# Designing a minibinder against a Bacteroidota protein

The target is a Fibrobacter succinogenes major paralogous domain-containing protein from Bacteroidota.

Target sequence: MFSPSPRRPALILAIICLLLSQQNVAQALPDTIRDTQGNTYLTRIYSSNLCWMTVNLATNIPGSYGYETSDKISDSFGRLYTWKSALEGCRLLGNGWHLPTNEEWQQLAQPYGGVRDVAADGGKAAYEALIDSGAAAFNAVYGGRYDPHDSTYHRVDAHGFYWTATATDPAQAWFYNLGRNGRIVNRHPDGQKTEALAVRCVKRIDRNH

Starting binder: MPNVTEEERKFLRKVFNEMLEEVDQMAALTVKKLNKASGKNKRFYYRVLYDLNLAYSDIQEAKEYFLGKE

The predicted pose of the binder on its target:
Amino acid sequence: MFSPSPRRPALILAIICLLLSQQNVAQALPDTIRDTQGNTYLTRIYSSNLCWMTVNLATNIPGSYGYETSDKISDSFGRLYTWKSALEGCRLLGNGWHLPTNEEWQQLAQPYGGVRDVAADGGKAAYEALIDSGAAAFNAVYGGRYDPHDSTYHRVDAHGFYWTATATDPAQAWFYNLGRNGRIVNRHPDGQKTEALAVRCVKRIDRNH
Amino acid sequence: MPNVTEEERKFLRKVFNEMLEEVDQMAALTVKKLNKASGKNKRFYYRVLYDLNLAYSDIQEAKEYFLGKE
Repeated sequence: MFSPSPRRPALILAIICLLLSQQNVAQALPDTIRDTQGNTYLTRIYSSNLCWMTVNLATNIPGSYGYETSDKISDSFGRLYTWKSALEGCRLLGNGWHLPTNEEWQQLAQPYGGVRDVAADGGKAAYEALIDSGAAAFNAVYGGRYDPHDSTYHRVDAHGFYWTATATDPAQAWFYNLGRNGRIVNRHPDGQKTEALAVRCVKRIDRNH
Repeated sequence: MPNVTEEERKFLRKVFNEMLEEVDQMAALTVKKLNKASGKNKRFYYRVLYDLNLAYSDIQEAKEYFLGKE
């Protein structure tokens, strides 16, 4: 019994379309915002109805620092911000954009089991989802930190240190830590507000009433 | 990585994996103590976790330098 035609394009196209439709079910709709300096930032809406930047803030303001003297530079690192400049940098985006709180960071990680000190798996699944190329498409990167007091960079291309808006005392605030090889999302209450860390800004989205 | 014999690779893999396991066990203990702690003791354990995480990352990086990504 011969199959008279190897050409069944309608069925093959229907299967391909179904497969492409299923592959696209989890794809976020891309969106962007711009700062007043012409930088463009990709964003993504997560299950907590928060829209997050998926690239680091790069707005050049007082208390922000670039990587002019580092051999470990990537355009994706953005700039590093003292805690006050981090708050201002997100506020300057307008339209309800702000520096995320400790709670908002935990909400980002929660669908993946949460962060080190609360997750049953010690924060491993959240790390894998949130790092560059992870399933969350959050693309955390390893910008390190900068100390303006002595003009030194630390852990560039080794750790992503991210500010939160949540102060722990007058000198310190919570920050998040995703190391290139650390396999764990950590949070720490003792970020020195005078040091500069990376920033992601967030906005609450009202999708439906 | 430059010329590393199969026996040298086996030894290095074993040593690096043991170091990583020990750091991970210390971090797990630290989390248990953190969850029972209050006040300034909580801050101490969070600092210990920070240092252990940096050590873990550095040991893993050294492993990849000697053995390549596995």

All structures and outcomes here are computed rather than measured, with each change judged by how its predicted complex scores.

## 1. L54D

L54, on the binder's second helix, rests against the target's R155 and H159. How does an aspartate fare beside that arginine?

Predicted affinity falls steeply, and the starting design remains the running best. No reliable binding arrangement emerges. Leucine probably supplies a nonpolar surface for both target side chains, where a short, charged group would be costly to shield from water.

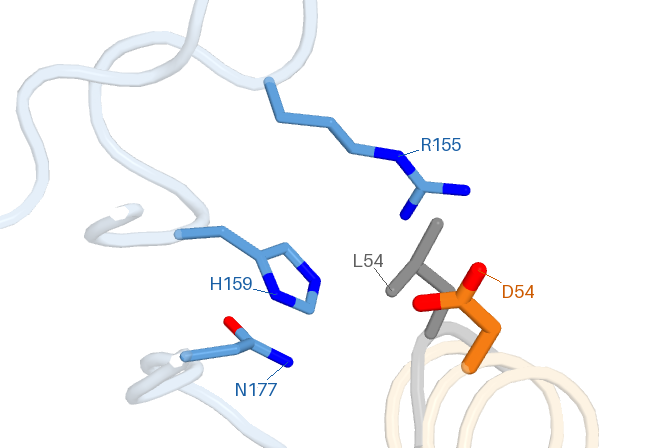
L54D is shown with the old side chain in gray, the new one in orange, and target residues R155, H159 and N177 in blue. Only one of the repeated predictions is pictured each time, with dashes for its possible hydrogen bonds; some don't hold up in repeat predictions, and the text doesn't count them.

## 2. N53S

The neighboring binder residue, N53, hydrogen-bonds to the target's N177 and lies against N186. What happens when it shrinks to serine?

Predicted affinity rises, and N53S joins the running best. Serine keeps the bond to N177, while the binder's E64 gains one to target N181. A smaller polar side chain may let the helix settle more comfortably.

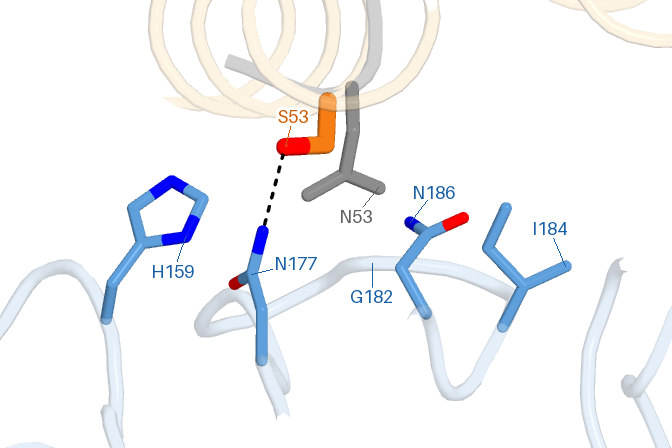
N53S is shown among target residues H159, N177 and N186.

## 3. A28L+Y46E

A28, on the binder's first helix, grazes target R116. Y46, on the second, hydrogen-bonds to target D117, nestles among D117, W174, R187 and P189, and makes a backbone hydrogen bond with H188. What do leucine and glutamate do here?

The design is far inferior by the score, and its placement is uncertain. Replacing a well-surrounded ring with a negative charge near D117 is the likelier cause, though the two mutations are not tested apart.

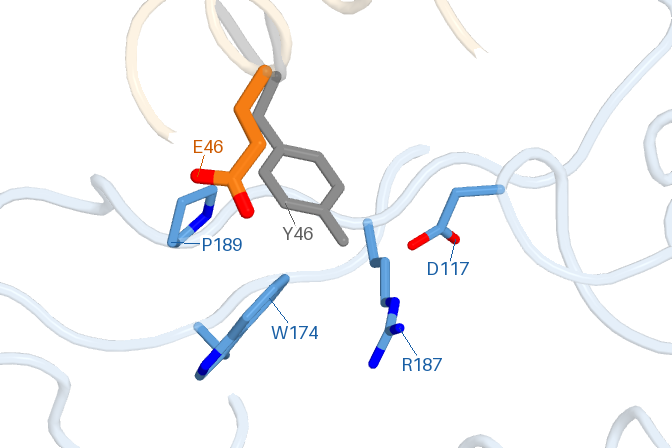
Y46E is laid onto the earlier design's pose beside target residues D117, W174, R187 and P189.

## 4. D24E

In the running best, first-helix D24 forms salt bridges with the target's R116 and R183, plus a backbone hydrogen bond with R116. Does lengthening this acid by one carbon matter?

Predicted affinity is essentially unchanged, so the running best stands. E24 keeps the salt bridge to R116 and simply leans against R183, which suggests that either acid can serve here.

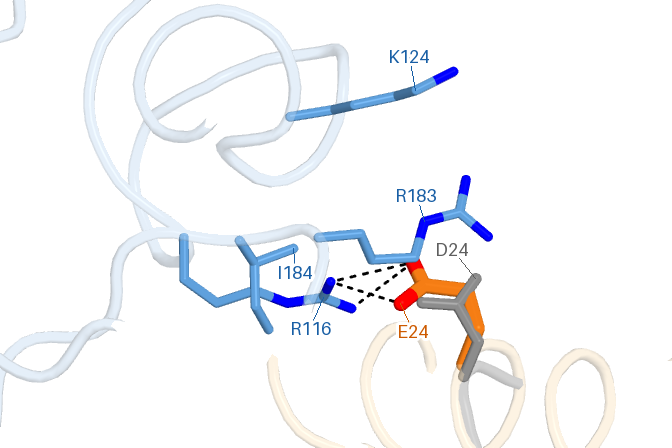
D24E is shown with target residues R116, K124, R183 and I184.

## 5. L34Y+R47Q

The binder's L34, on the first helix, sits against target D117, and its R47, on the second, just reaches target D190. How does the design respond to a bulkier residue at 34 and a neutral one at 47?

Predicted affinity falls far below that of the running best, with no dependable model of the complex. Tyrosine may crowd the D117 loop, or glutamine may give up an attraction to D190.

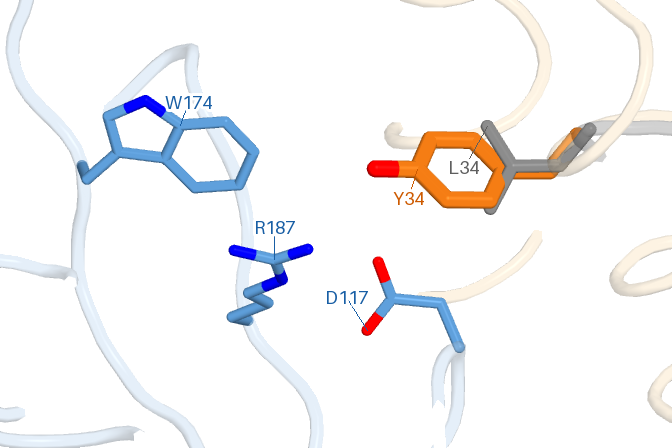
L34Y is overlaid on the earlier design's pose near target residues D117, W174 and R187.

## 6. D58Q

D58, on the binder's second helix, forms a salt bridge with target R155. What follows when glutamine, polar but uncharged, takes its place?

By the score, this design is greatly inferior, and the binder finds no convincing position. Because the mutation comes alone, it suggests that R155 needs a negatively charged partner nearby.

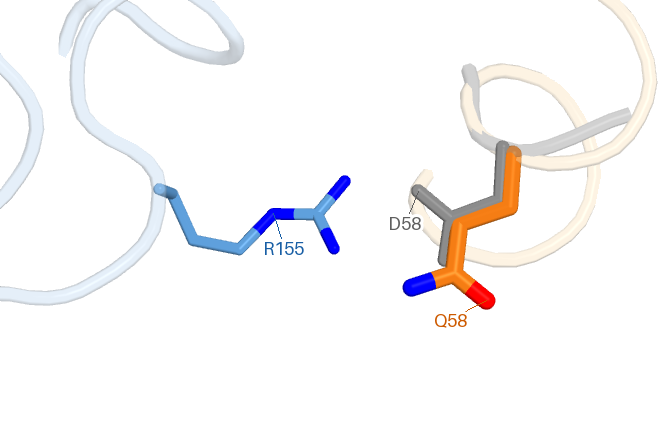
D58Q is placed on the earlier design's pose next to target R155.

## 7. R43W+Y50F

On the binder's second helix, R43 pairs with the charge of target D169 and hydrogen-bonds to Q172, while Y50 meets the target's F161, F175 and H188. What comes of making both positions more hydrophobic?

Predicted affinity falls, and neither mutation is kept. W43 lies against target T168 and P189 without arginine's polar links, whereas F50 keeps the same aromatic neighbors. The lost links seem the likelier cause, but tyrosine's hydroxyl could also matter.

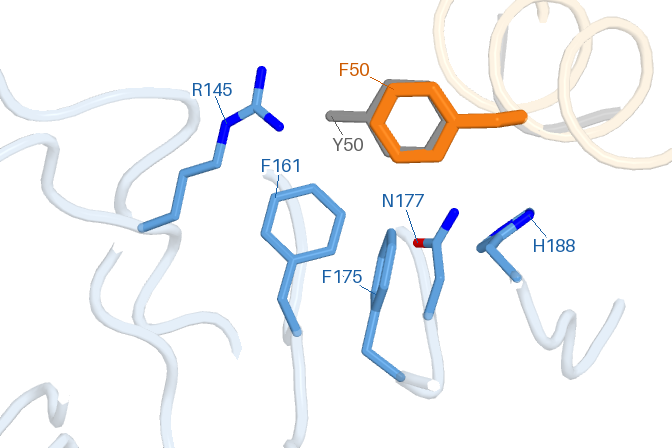
Y50F is shown facing target residues F161, F175 and H188.

## 8. L54D+Y56F

The binder's L54 still touches target R155 and H159. Its Y56 lies along target G182 and R183 and hydrogen-bonds to the latter. Does aspartate at 54 behave differently with serine at 53 and phenylalanine at 56?

Predicted affinity again falls sharply, leaving no trustworthy structure. L54D alone does similar damage to the starting design, so it probably suffices here, and little can be learned about Y56F.

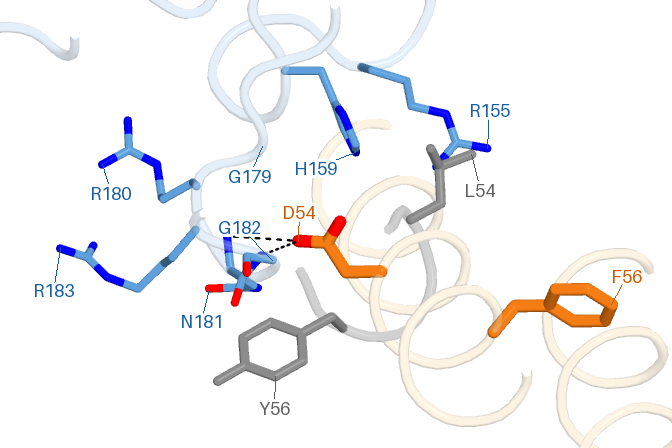
L54D+Y56F is shown with target residues R155, H159, G182 and R183.

## 9. E21L+A27L

On the binder's first helix, E21 only brushes target R183, and A27 does the same with target R116. What do two leucines make of these marginal contacts?

The result is far inferior to the running best by the score. L21 has no stable partner. L27 meets target I184 and gains a backbone hydrogen bond with R116, while the binder's D24 loses its own. That exchange hardly explains so large a drop, though removing an acid near two arginines may contribute.

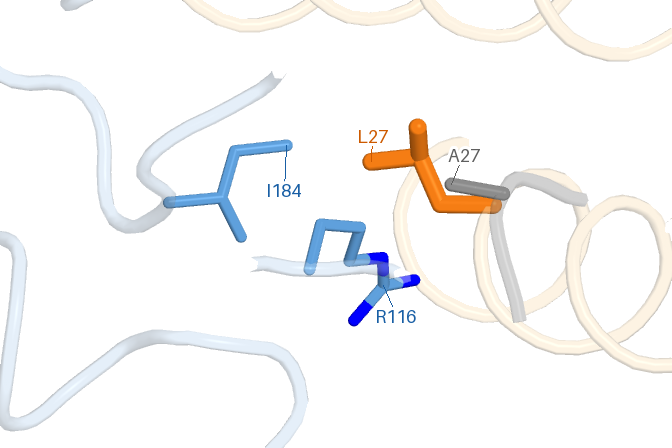
A27L is shown beside target residues R116 and I184.

## 10. D24E+K32E+N35H+S57D

On the binder's first helix, D24 pairs with target R116 and R183, K32 has no lasting target contact, and N35 skims target D117. On the second, S57 touches target H159 and hydrogen-bonds to the backbone of R180. How do these four mutations fare together?

Predicted affinity rises, and all four enter the running best. H35 hydrogen-bonds to the backbone of D117, while D57 keeps the H159 contact and bonds to the backbone of target N181. E24 retains the R116 salt bridge, and E32 stays off the interface. Binder Y56 shifts from R183 to N181, and binder V31 and E64 lose their contacts with R116 and N181, respectively. The new bonds to target loops plausibly outweigh these losses, but no single mutation can take the credit.

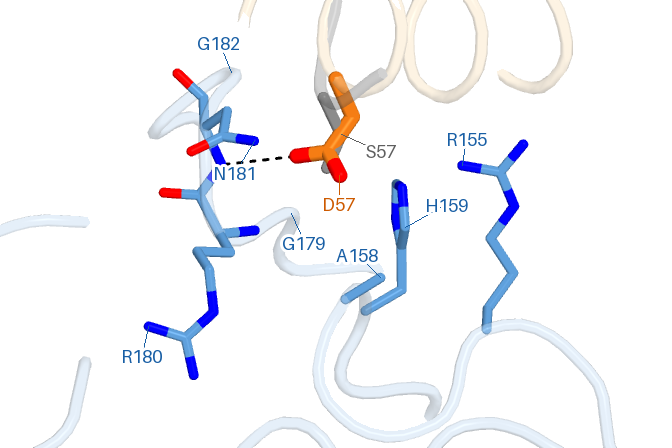
S57D is shown with target residues H159, R180, N181 and G182.

## 11. Y46F+S53T

The binder's Y46 hydrogen-bonds to target D117 from its seat by W174, R187 and P189, and its S53 bonds to target N177. What is the effect of removing a hydroxyl from one and adding a methyl to the other?

Predicted affinity falls a long way. F46 still touches D117, W174 and P189 but loses the R187 contact and the hydrogen bonds with target D117 and H188. T53 bonds to target N186 instead of N177, and binder D57 gains a bond to target H159. Precise hydrogen bonding appears to matter at one or both mutated sites.

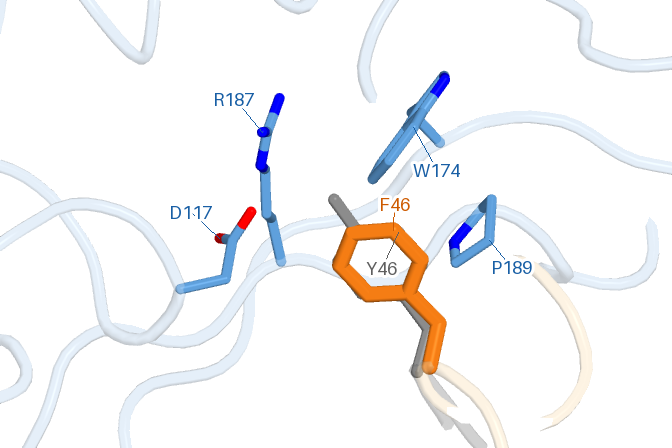
Y46F is shown among target residues D117, W174, R187 and P189.

## 12. A27Y+Y50H

Binder A27 lies at the edge of target R116, and binder Y50 presses against the target's F161, F175 and H188. What if the first gains a ring and the second takes a smaller one?

This design is much inferior by the score and cannot be placed with confidence. Histidine may be too small and polar for the aromatic patch, or tyrosine too bulky at 27.

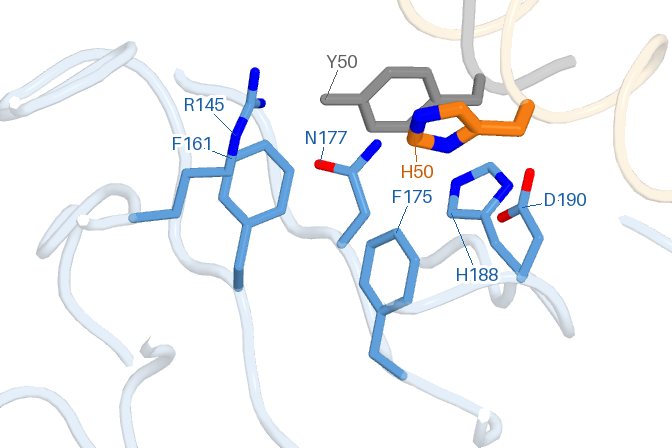
Y50H is shown with target residues R145, F161, F175 and H188.

## 13. L29E+A55L

Neither L29 on the binder's first helix nor A55 on its second makes a consistent contact with the target. Does changing them make a difference?

The design is superior by the score and becomes the running best. Both new residues remain off the interface, although binder L54 gains a backbone hydrogen bond with target R155. Direct contacts do not explain the gain, which might come from steadier or better-positioned helices.

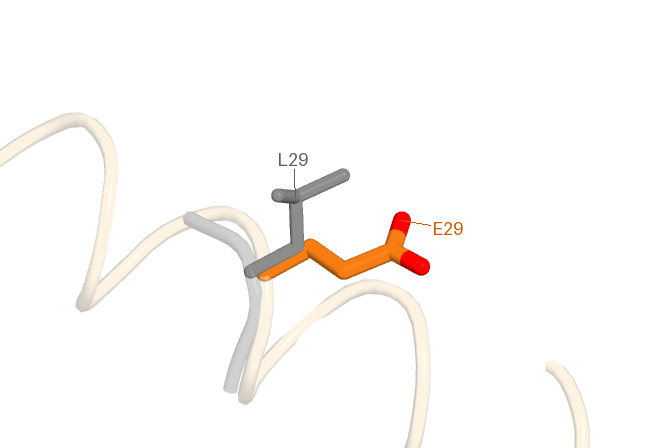
L29E is shown with no target residue close enough to draw.

## 14. A27Q+A28T+L49I+D58L

The binder's A27 and A28 lightly touch target R116, its L49 grazes target R116, N186 and H188, and its D58 holds the salt bridge to target R155. Where does changing all four lead?

Predicted affinity falls, and the running best is retained. All four new residues make only faint contacts. Binder L54 loses its hold on R155, and binder R43 its contact with target P189. The binder's E61 takes up a salt bridge with R155, which may be why the drop is milder than with D58Q.

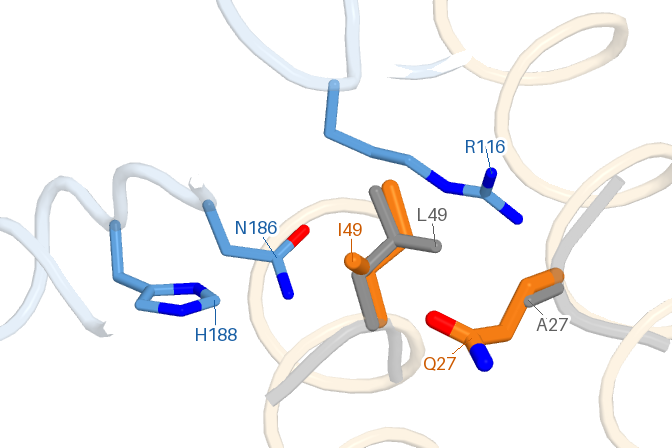
L49I and A27Q are shown with target residues R116, N186 and H188.

## 15. R43K+Y46I

Binder R43 engages the target's T168, D169, Q172 and P189, while binder Y46 spans the target's D117, W174 and R187 through P189. How do lysine, still positive, and isoleucine, nonpolar but without a ring, compare?

Predicted affinity falls heavily, and the binding arrangement is unresolved. Isoleucine lacks tyrosine's flat face and hydroxyl, and lysine offers fewer hydrogen bonds than arginine, so either could be responsible.

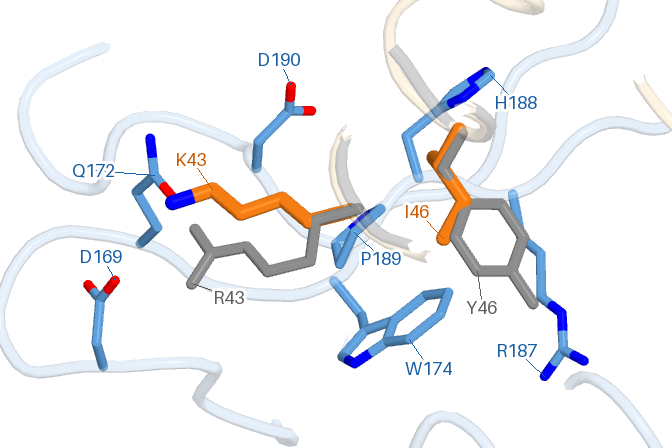
R43K+Y46I is laid onto the earlier design's pose with target residues D169, Q172, W174 and P189.

## What the target wants from a binder

The best overall is design 13, which carries D24E+L29E+K32E+N35H+N53S+A55L+S57D. It is far superior to the start by the score, and its interface is predicted with confidence.

Final binder: MPNVTEEERKFLRKVFNEMLEEVEQMAAETVEKLHKASGKNKRFYYRVLYDLSLLYDDIQEAKEYFLGKE

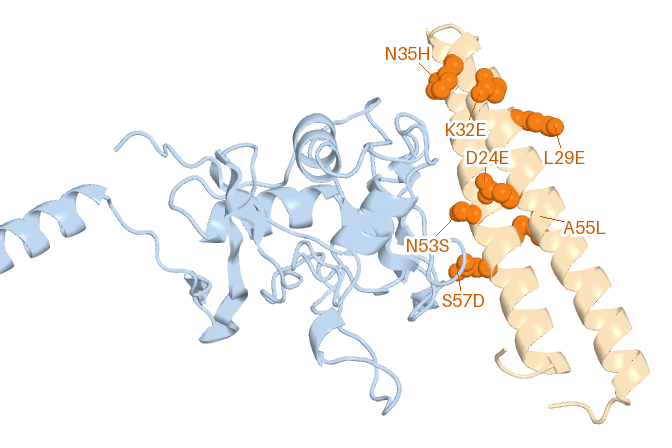
The whole final complex is shown with the target in pale blue, the binder in pale orange, and side chains that differ from the start as orange spheres.

The predictions favor an interface carried mainly by the binder's second helix. Its core is tyrosine at 46 for target D117 and W174, a large aromatic at 50 for target F161 and F175, and leucine at 54 for target R155 and H159. Around these, they favor arginines at 43 and 47 for target D169 and D190, a small serine at 53 for target N177, and aspartates at 57 and 58 for the target's N181 loop and R155.

On the first helix, either acid at 24 suits target R116, while binder V31, L34 and H35 line the target's D117 loop. Only positions 24, 53, 54 and 58 are tested singly, so the other preferences are less certain.

The predictions argue against aspartate at 54, neutralizing 58, or replacing the tyrosine at 46. Designs with bulkier residues at 27, 28 or 34 also fare poorly, though always alongside other mutations. Positions away from the interface, such as 29 and 55, are worth exploring too, since changing them can raise predicted affinity.